# Varying a helical minibinder against a putative nucleotidyltransferase

The binder covers a mixed surface on a putative nucleotidyltransferase from the Terrabacteria group. A loop bearing tryptophan and arginines leads into a partly hydrophobic helix, and beside these lie a strand with an aspartate and a stretch containing lysines.

Target sequence: MLTLDNLLQQRDKILTVAQRHGAYNVRVFGSVVRGEASDRSDVDLLVDYDRSHRSSWFPMGLIEDLEALLGVQVDVVTEKSLKSRLRDRILQEAQPL

Starting binder, 85 residues: MTAKEKLERIQKALEELFEEVKKEPDIFKKAEAARILMAKIKKANVEAQKIQDENDAEQEFDVYRRPIVEIYKELARMVREAEEQ

Here is the predicted structure of the unmutated complex.
Amino acid sequence: MLTLDNLLQQRDKILTVAQRHGAYNVRVFGSVVRGEASDRSDVDLLVDYDRSHRSSWFPMGLIEDLEALLGVQVDVVTEKSLKSRLRDRILQEAQPL
Amino acid sequence: MTAKEKLERIQKALEELFEEVKKEPDIFKKAEAARILMAKIKKANVEAQKIQDENDAEQEFDVYRRPIVEIYKELARMVREAEEQ
Repeated sequence: MLTLDNLLQQRDKILTVAQRHGAYNVRVFGSVVRGEASDRSDVDLLVDYDRSHRSSWFPMGLIEDLEALLGVQVDVVTEKSLKSRLRDRILQEAQPL
Repeated sequence: MTAKEKLERIQKALEELFEEVKKEPDIFKKAEAARILMAKIKKANVEAQKIQDENDAEQEFDVYRRPIVEIYKELARMVREAEEQ
């Protein structure tokens, strides 16, 4: 069952994968955080990244690696990639790993 | 050209190549074409990241990469299908 607690059990692995791609400050938002996720739901992650350490296939390589790790669909976004109203809502609900 | 227009041109070029791959009826030739396009997509992403960085165009890049990620996944499925024969 896809829950925030289940993601937190894999926190160290998730953060290690993120670091390999130059991503940090990994936060979860969306249906997982709201307790509304099913086994078919995506895991929605909000990250920051360091341009000097960002992988060349970013964020698609990070998504691929996290999907392989977690066995579910994953989406990755950054704050600047979001439109203003959506960004505000996501930042309010997002929870750190 | 704006960052949006530059990214749209890259996206359109990759989508046109994807349509050509889909037209191939031979499962093994299609997989070879899919491998080639997957490599081109990764090379195109280097240019797209440069456009993003030079123009502070993260929203435009996010729009660009979403259909490209789906194309890449479908190409990977084509390769896997041939490997399973």

The binder's second helix lies along the target loop from R51 to F58. Its third helix reaches from target K80 and S81, past D75 and M60, to W57 and E67. All structures and effects on binding here are a prediction model's estimates, presumably sensible but not measured. Each trial alters the baseline, meaning the best design so far, and is compared with it.

## Trial 1: R65E

R65E comes out far behind in the prediction. Binder R65 forms a salt bridge with target D75, hydrogen-bonds to the V76 backbone and rests against P59 and M60. Glutamate would bring like charge toward D75, which may be why the model cannot place this variant reliably.

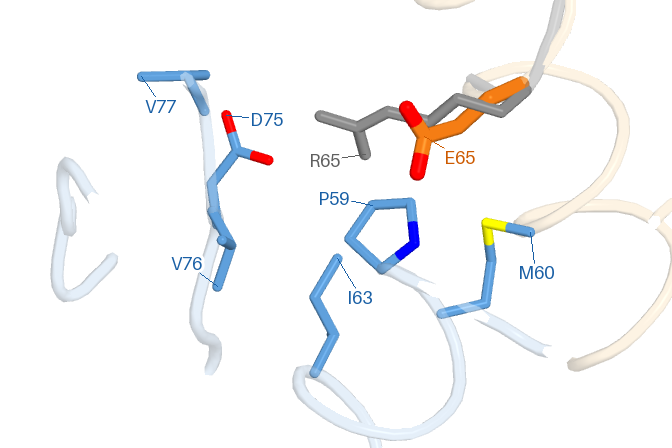
R65E laid onto the earlier pose, with the old side chain gray, the new one orange and target residues, including M60, D75 and V76, blue. Here and below, any dashes link polar atoms that lie close in one sampled model; the description keeps to bonds found in a majority of the models.

## Trial 2: E58K

With E58K, predicted affinity is much lower. Binder E58 hydrogen-bonds to target Y49 and T78 and lies against K80. The variant has no dependable docking geometry, so repulsion between the new lysine and target K80 is only a plausible explanation.

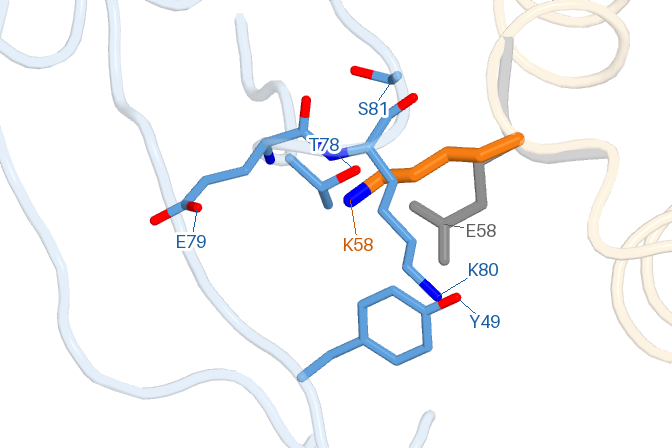
E58K laid onto the earlier pose, near target Y49, T78 and K80.

## Trial 3: D62E

D62E weakens the modelled interaction. Aspartate and glutamate carry the same charge and both touch target S81, so the contacts do not explain the cost of the extra methylene.

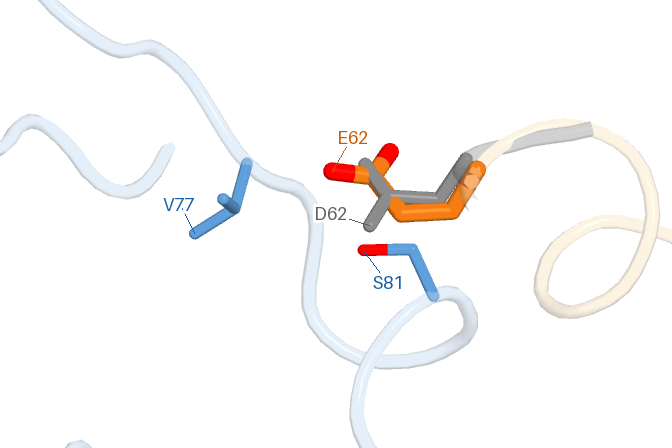
D62E beside target V77 and S81.

## Trial 4: E58Y+F61M+Y72V

E58Y+F61M+Y72V is computed to be highly unfavorable. In the baseline, binder E58 bonds to target Y49 and T78, binder F61 grazes target F58 and P59, and binder Y72 leans on target W57. The variant's placement is uncertain, and the three effects cannot be separated.

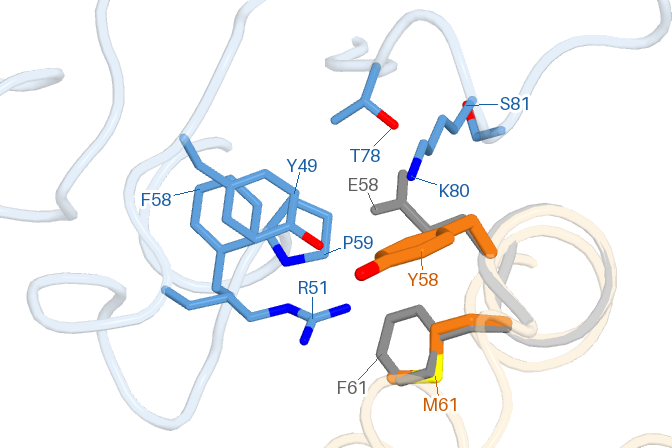
E58Y+F61M laid onto the earlier pose, near target Y49, F58, P59 and T78.

## Trial 5: E58Q

E58Q makes the design much less likely to bind, by the model. Glutamine stays against target Y49 and K80 but lacks the hydrogen bonds to Y49 and T78, and binder Q59 loses touch with target K83. The missing bonds and charge are candidate causes, though this trial alone cannot establish either.

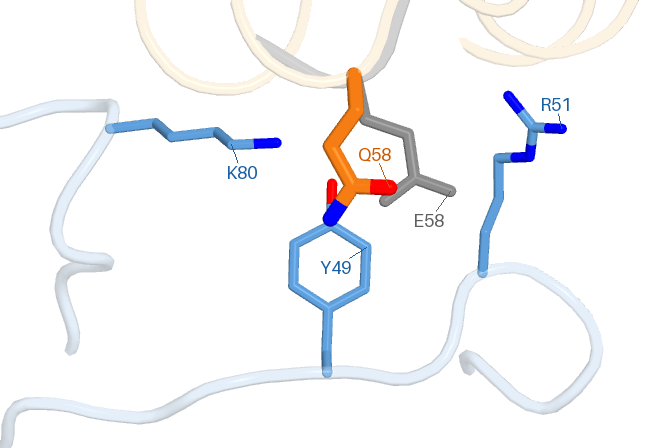
E58Q near target Y49, R51 and K80, with the old binder laid onto the new pose.

## Trial 6: E58A

Predicted affinity is about unchanged with E58A, and the baseline stays. Alanine sits against target K80 and S81, while binder F61 gains contact with target P59. Alanine also lacks glutamate's charge and hydrogen bonds, so their loss cannot by itself explain E58Q. The new packing may compensate.

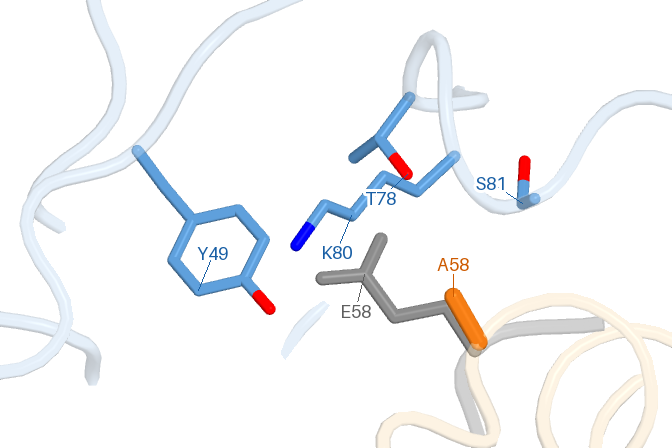
E58A among target Y49, T78, K80 and S81.

## Trial 7: Q49I+E58F+R66L

Q49I+E58F+R66L falls far behind in the prediction. The nonpolar replacements cannot reproduce the hydrogen bonds of binder Q49 and E58, or the salt bridge from binder R66 to target D75. No convincing complex emerges to show which change matters most.

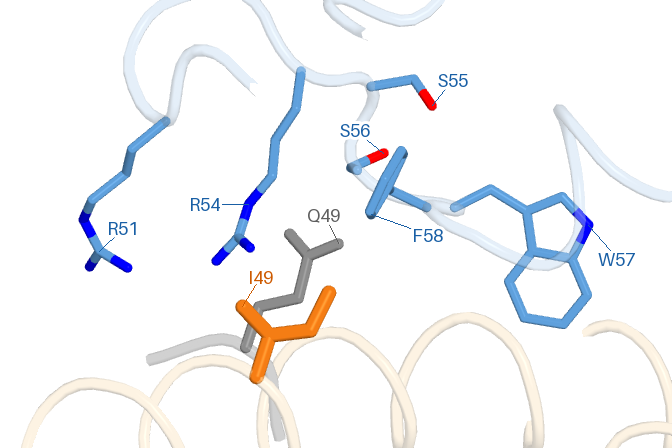
Q49I beside target R51 and the loop from R54 to F58.

## Trial 8: Q49L

Q49L comes out ahead in the prediction and becomes the baseline. Glutamine hydrogen-bonds to target R54 and the backbone of S55, S56 and F58, whereas leucine keeps only the packing against R54 and S56.

Elsewhere, binder N45 gains a bond to the target F58 backbone, binder Q52 bonds to target Y49, and binder F61 meets target P59. These gains may outweigh both glutamine's bonds and what binder E58 gives up: its packing against target Y49 and its bond to T78.

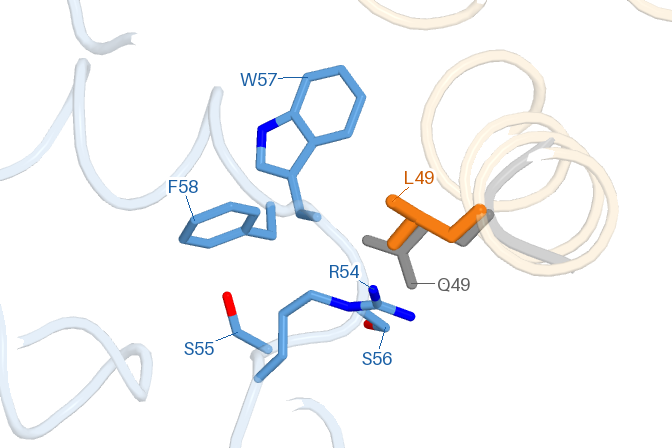
Q49L along the target loop from R54 to F58.

## Trial 9: I41M

The modelled interaction gets stronger with I41M, which is carried forward. Both side chains touch target W57, but binder I68 now reaches that ring too, and binder Y72 meets target E64. Flexible, unbranched methionine may let the two helices settle more closely around the tryptophan.

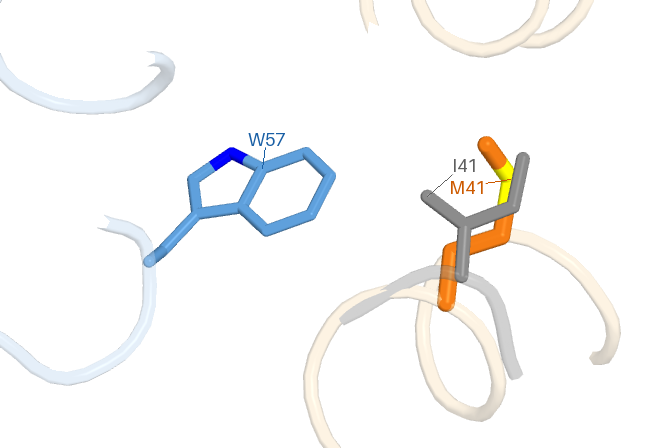
I41M beside target W57.

## Trial 10: Y72E

Y72E sharply lowers predicted affinity. Binder Y72 lies against target W57 and E64, and with glutamate the model finds no trustworthy arrangement. The change probably removes useful aromatic surface while putting one acid near another.

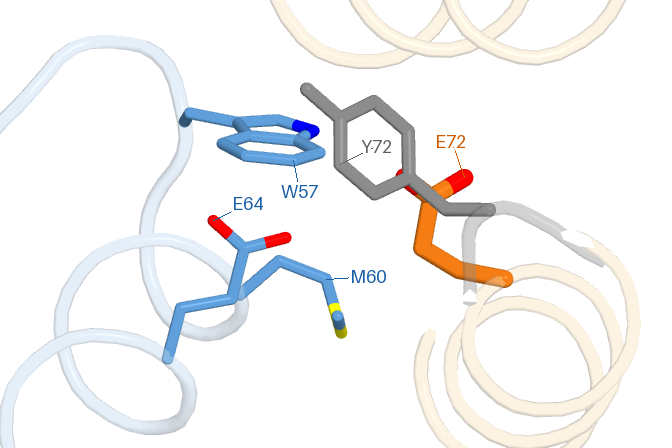
Y72E near target W57, M60 and E64.

## Trial 11: I68L

I68L comes out about level in the prediction and is not kept. Leucine does not hold isoleucine's contact with target W57, which suggests that this particular contact contributes little.

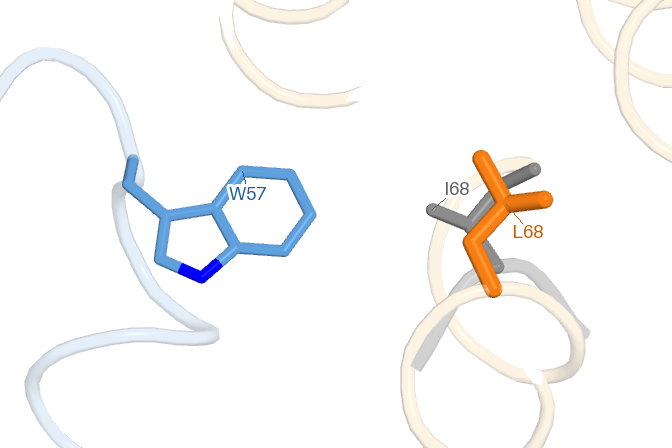
I68L near target W57.

## Trial 12: M41F+K42F+D62T

By the model, M41F+K42F+D62T is far less likely to bind. Binder M41 and K42 both touch target W57, and binder D62 touches target S81. Two rigid rings might crowd the tryptophan, but the variant has no reliable placement and the threonine could also contribute.

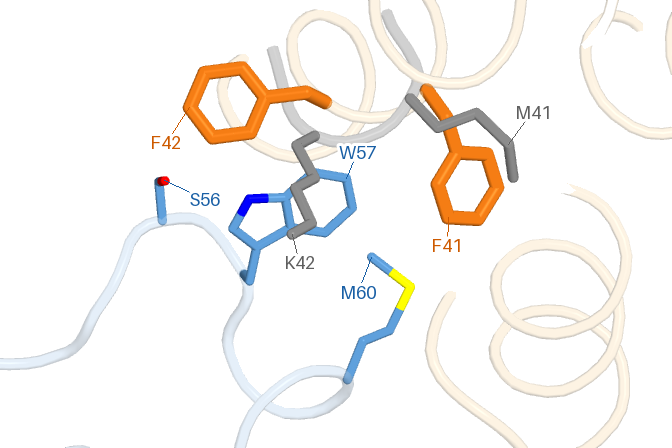
M41F+K42F near target S56, W57 and M60.

## Trial 13: K42I

K42I is computed to be roughly neutral, so lysine stays. Isoleucine also rests against target W57, suggesting that this contact depends on hydrocarbon surface more than on charge.

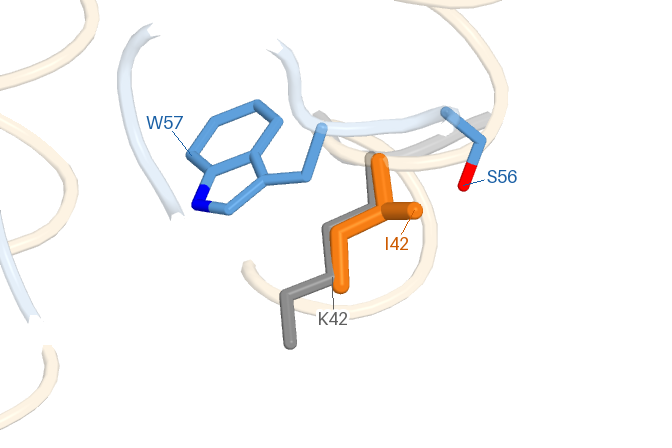
K42I beside target S56 and W57.

## Trial 14: L49E+D53Y+R66I

The modelled interaction is much weaker with L49E+D53Y+R66I. Binder E49 pairs with target R54, but tyrosine at 53 forfeits the salt bridges to target R51 and R54. Isoleucine at 66 touches target S81 in place of the bridge to D75. The binder shifts, and its M41 leaves target W57. The lost charge pairs may help hold it in register.

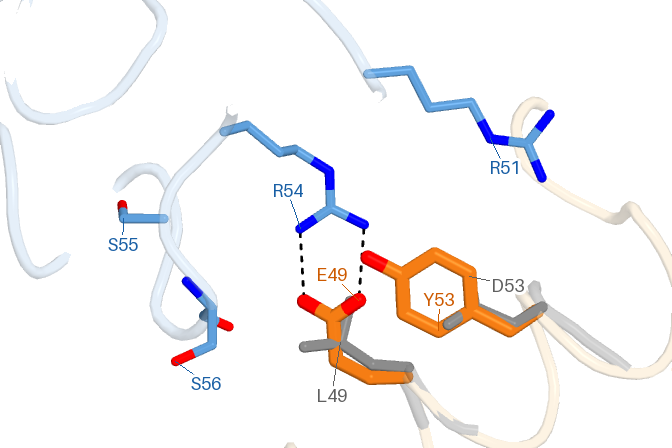
L49E+D53Y near target R51, R54 and S56, with the old binder laid onto the new pose.

## Trial 15: E58T+R65M+R66L

E58T+R65M+R66L is strongly unfavorable in the computation. Binder M65 makes no lasting contact, and both salt bridges to target D75 vanish. In a displaced pose, binder T58 bonds to target R51 and binder L66 lies against target P59, V77, T78 and S81, while binder M41 loses target W57. The new contacts apparently cannot replace the old.

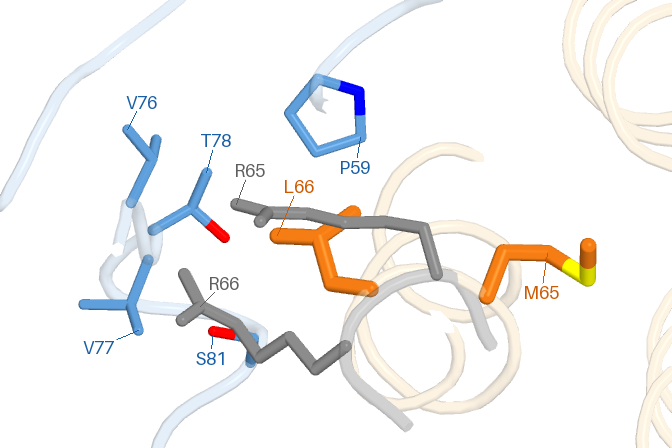
R65M+R66L near target P59, V76, V77 and S81, with the old binder laid onto the new pose.

## Trial 16: L49I

L49I leaves predicted affinity much as it is, and leucine remains. Isoleucine touches target S56 but not R54, and binder Q52 loses its bond to target Y49. Neither lost contact seems essential.

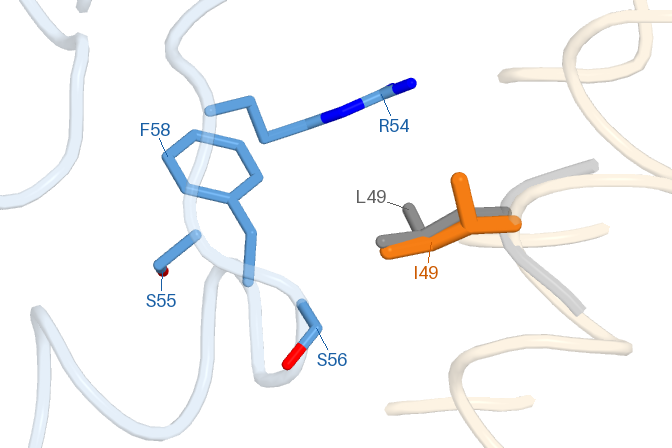
L49I beside target R54, S55, S56 and F58.

## Trial 17: Q59R

With Q59R the design is about equally likely to bind, by the model, and the baseline holds. Glutamine touches target S81, L82 and K83 and bonds to the L82 backbone. Arginine keeps only K83, bringing like charges close. The contacts do not explain why this is tolerated.

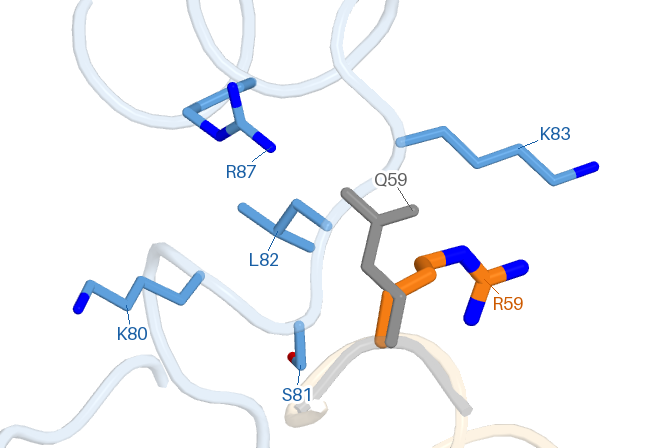
Q59R near target S81, L82, K83 and R87.

## Trial 18: V46R+Q59E+R65A

V46R+Q59E+R65A trails the baseline by a wide margin in the prediction. Binder position 46 still only brushes target S56, and binder E59 moves to target K80. Alanine at 65 touches target P59 but cannot bond to D75 or V76. The binder shifts, breaking its D56 bridge to target K80 and its M41 contact with target W57. Losing binder R65 is a plausible cause, though not isolated here.

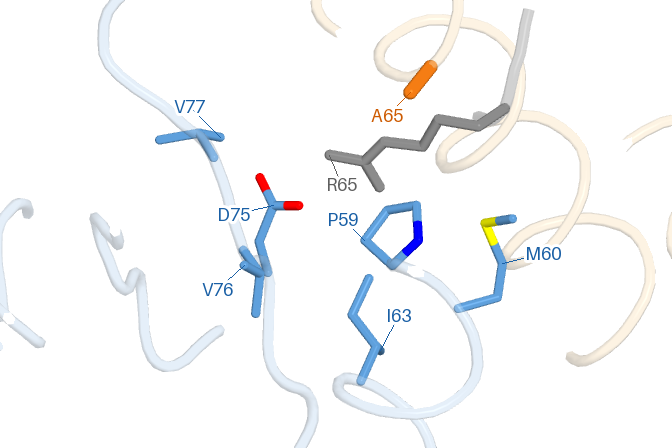
R65A near target P59, D75 and V76, with the old binder laid onto the new pose.

## Trial 19: L49M+D62Y+I68R

Predicted affinity is higher with L49M+D62Y+I68R, and all three changes are kept. Methionine preserves the packing against target R54 and S56. Tyrosine spreads across target P59, V77, T78 and S81, where aspartate reaches only S81. Arginine retains contact with target W57 and adds M60.

Binder R65 exchanges target P59 and M60 for I63, binder V46 meets target S56, and binder E58 again rests against target Y49. Fuller coverage of nonpolar surface may explain the gain, but no single change can take the credit.

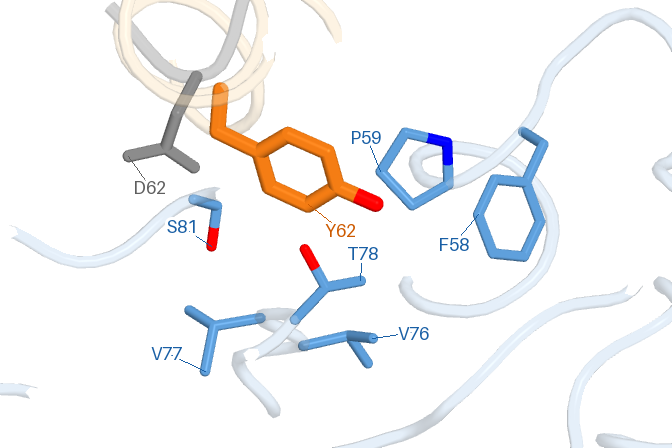
D62Y among target P59, V77, T78 and S81.

## The resulting design

The best design overall is I41M+Q49M+D62Y+I68R. It comes out far ahead of the start in the prediction, and its interface is modelled with confidence.

Final sequence: MTAKEKLERIQKALEELFEEVKKEPDIFKKAEAARILMAKMKKANVEAMKIQDENDAEQEFYVYRRPRVEIYKELARMVREAEEQ

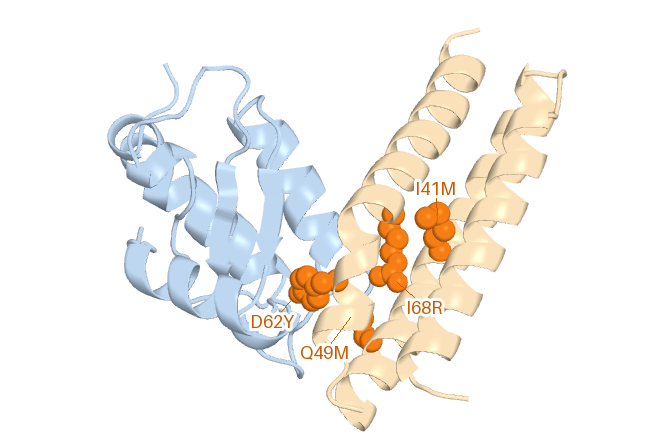
The final complex, with the target pale blue, the binder pale orange and side chains that differ from the start as orange spheres.

## What this target wants from a binder

The predictions favor hydrocarbon surface around target W57: methionine at binder position 41, tyrosine at 72, and lysine or isoleucine at 42. Along the same target loop, they favor a nonpolar side chain at binder position 49, with binder N45 supplying hydrogen bonds to the target backbone. Tyrosine at 62 and arginine at 68 extend coverage around target P59 and M60, although they are supported only in combination with methionine at 49.

Complementary charges surround this packing. The best supported is binder R65, which engages target D75 and the V76 backbone. In the final model, binder D53 also pairs with target R51 and R54, binder D56 with target K80, and binder R66 and K73 with target E67.

The predictions argue against glutamate at binder positions 62, 65 and 72, and against lysine or glutamine at 58, where glutamate or alanine serves. They also disfavor the combinations that trade salt bridges for nonpolar side chains, even when new contacts appear.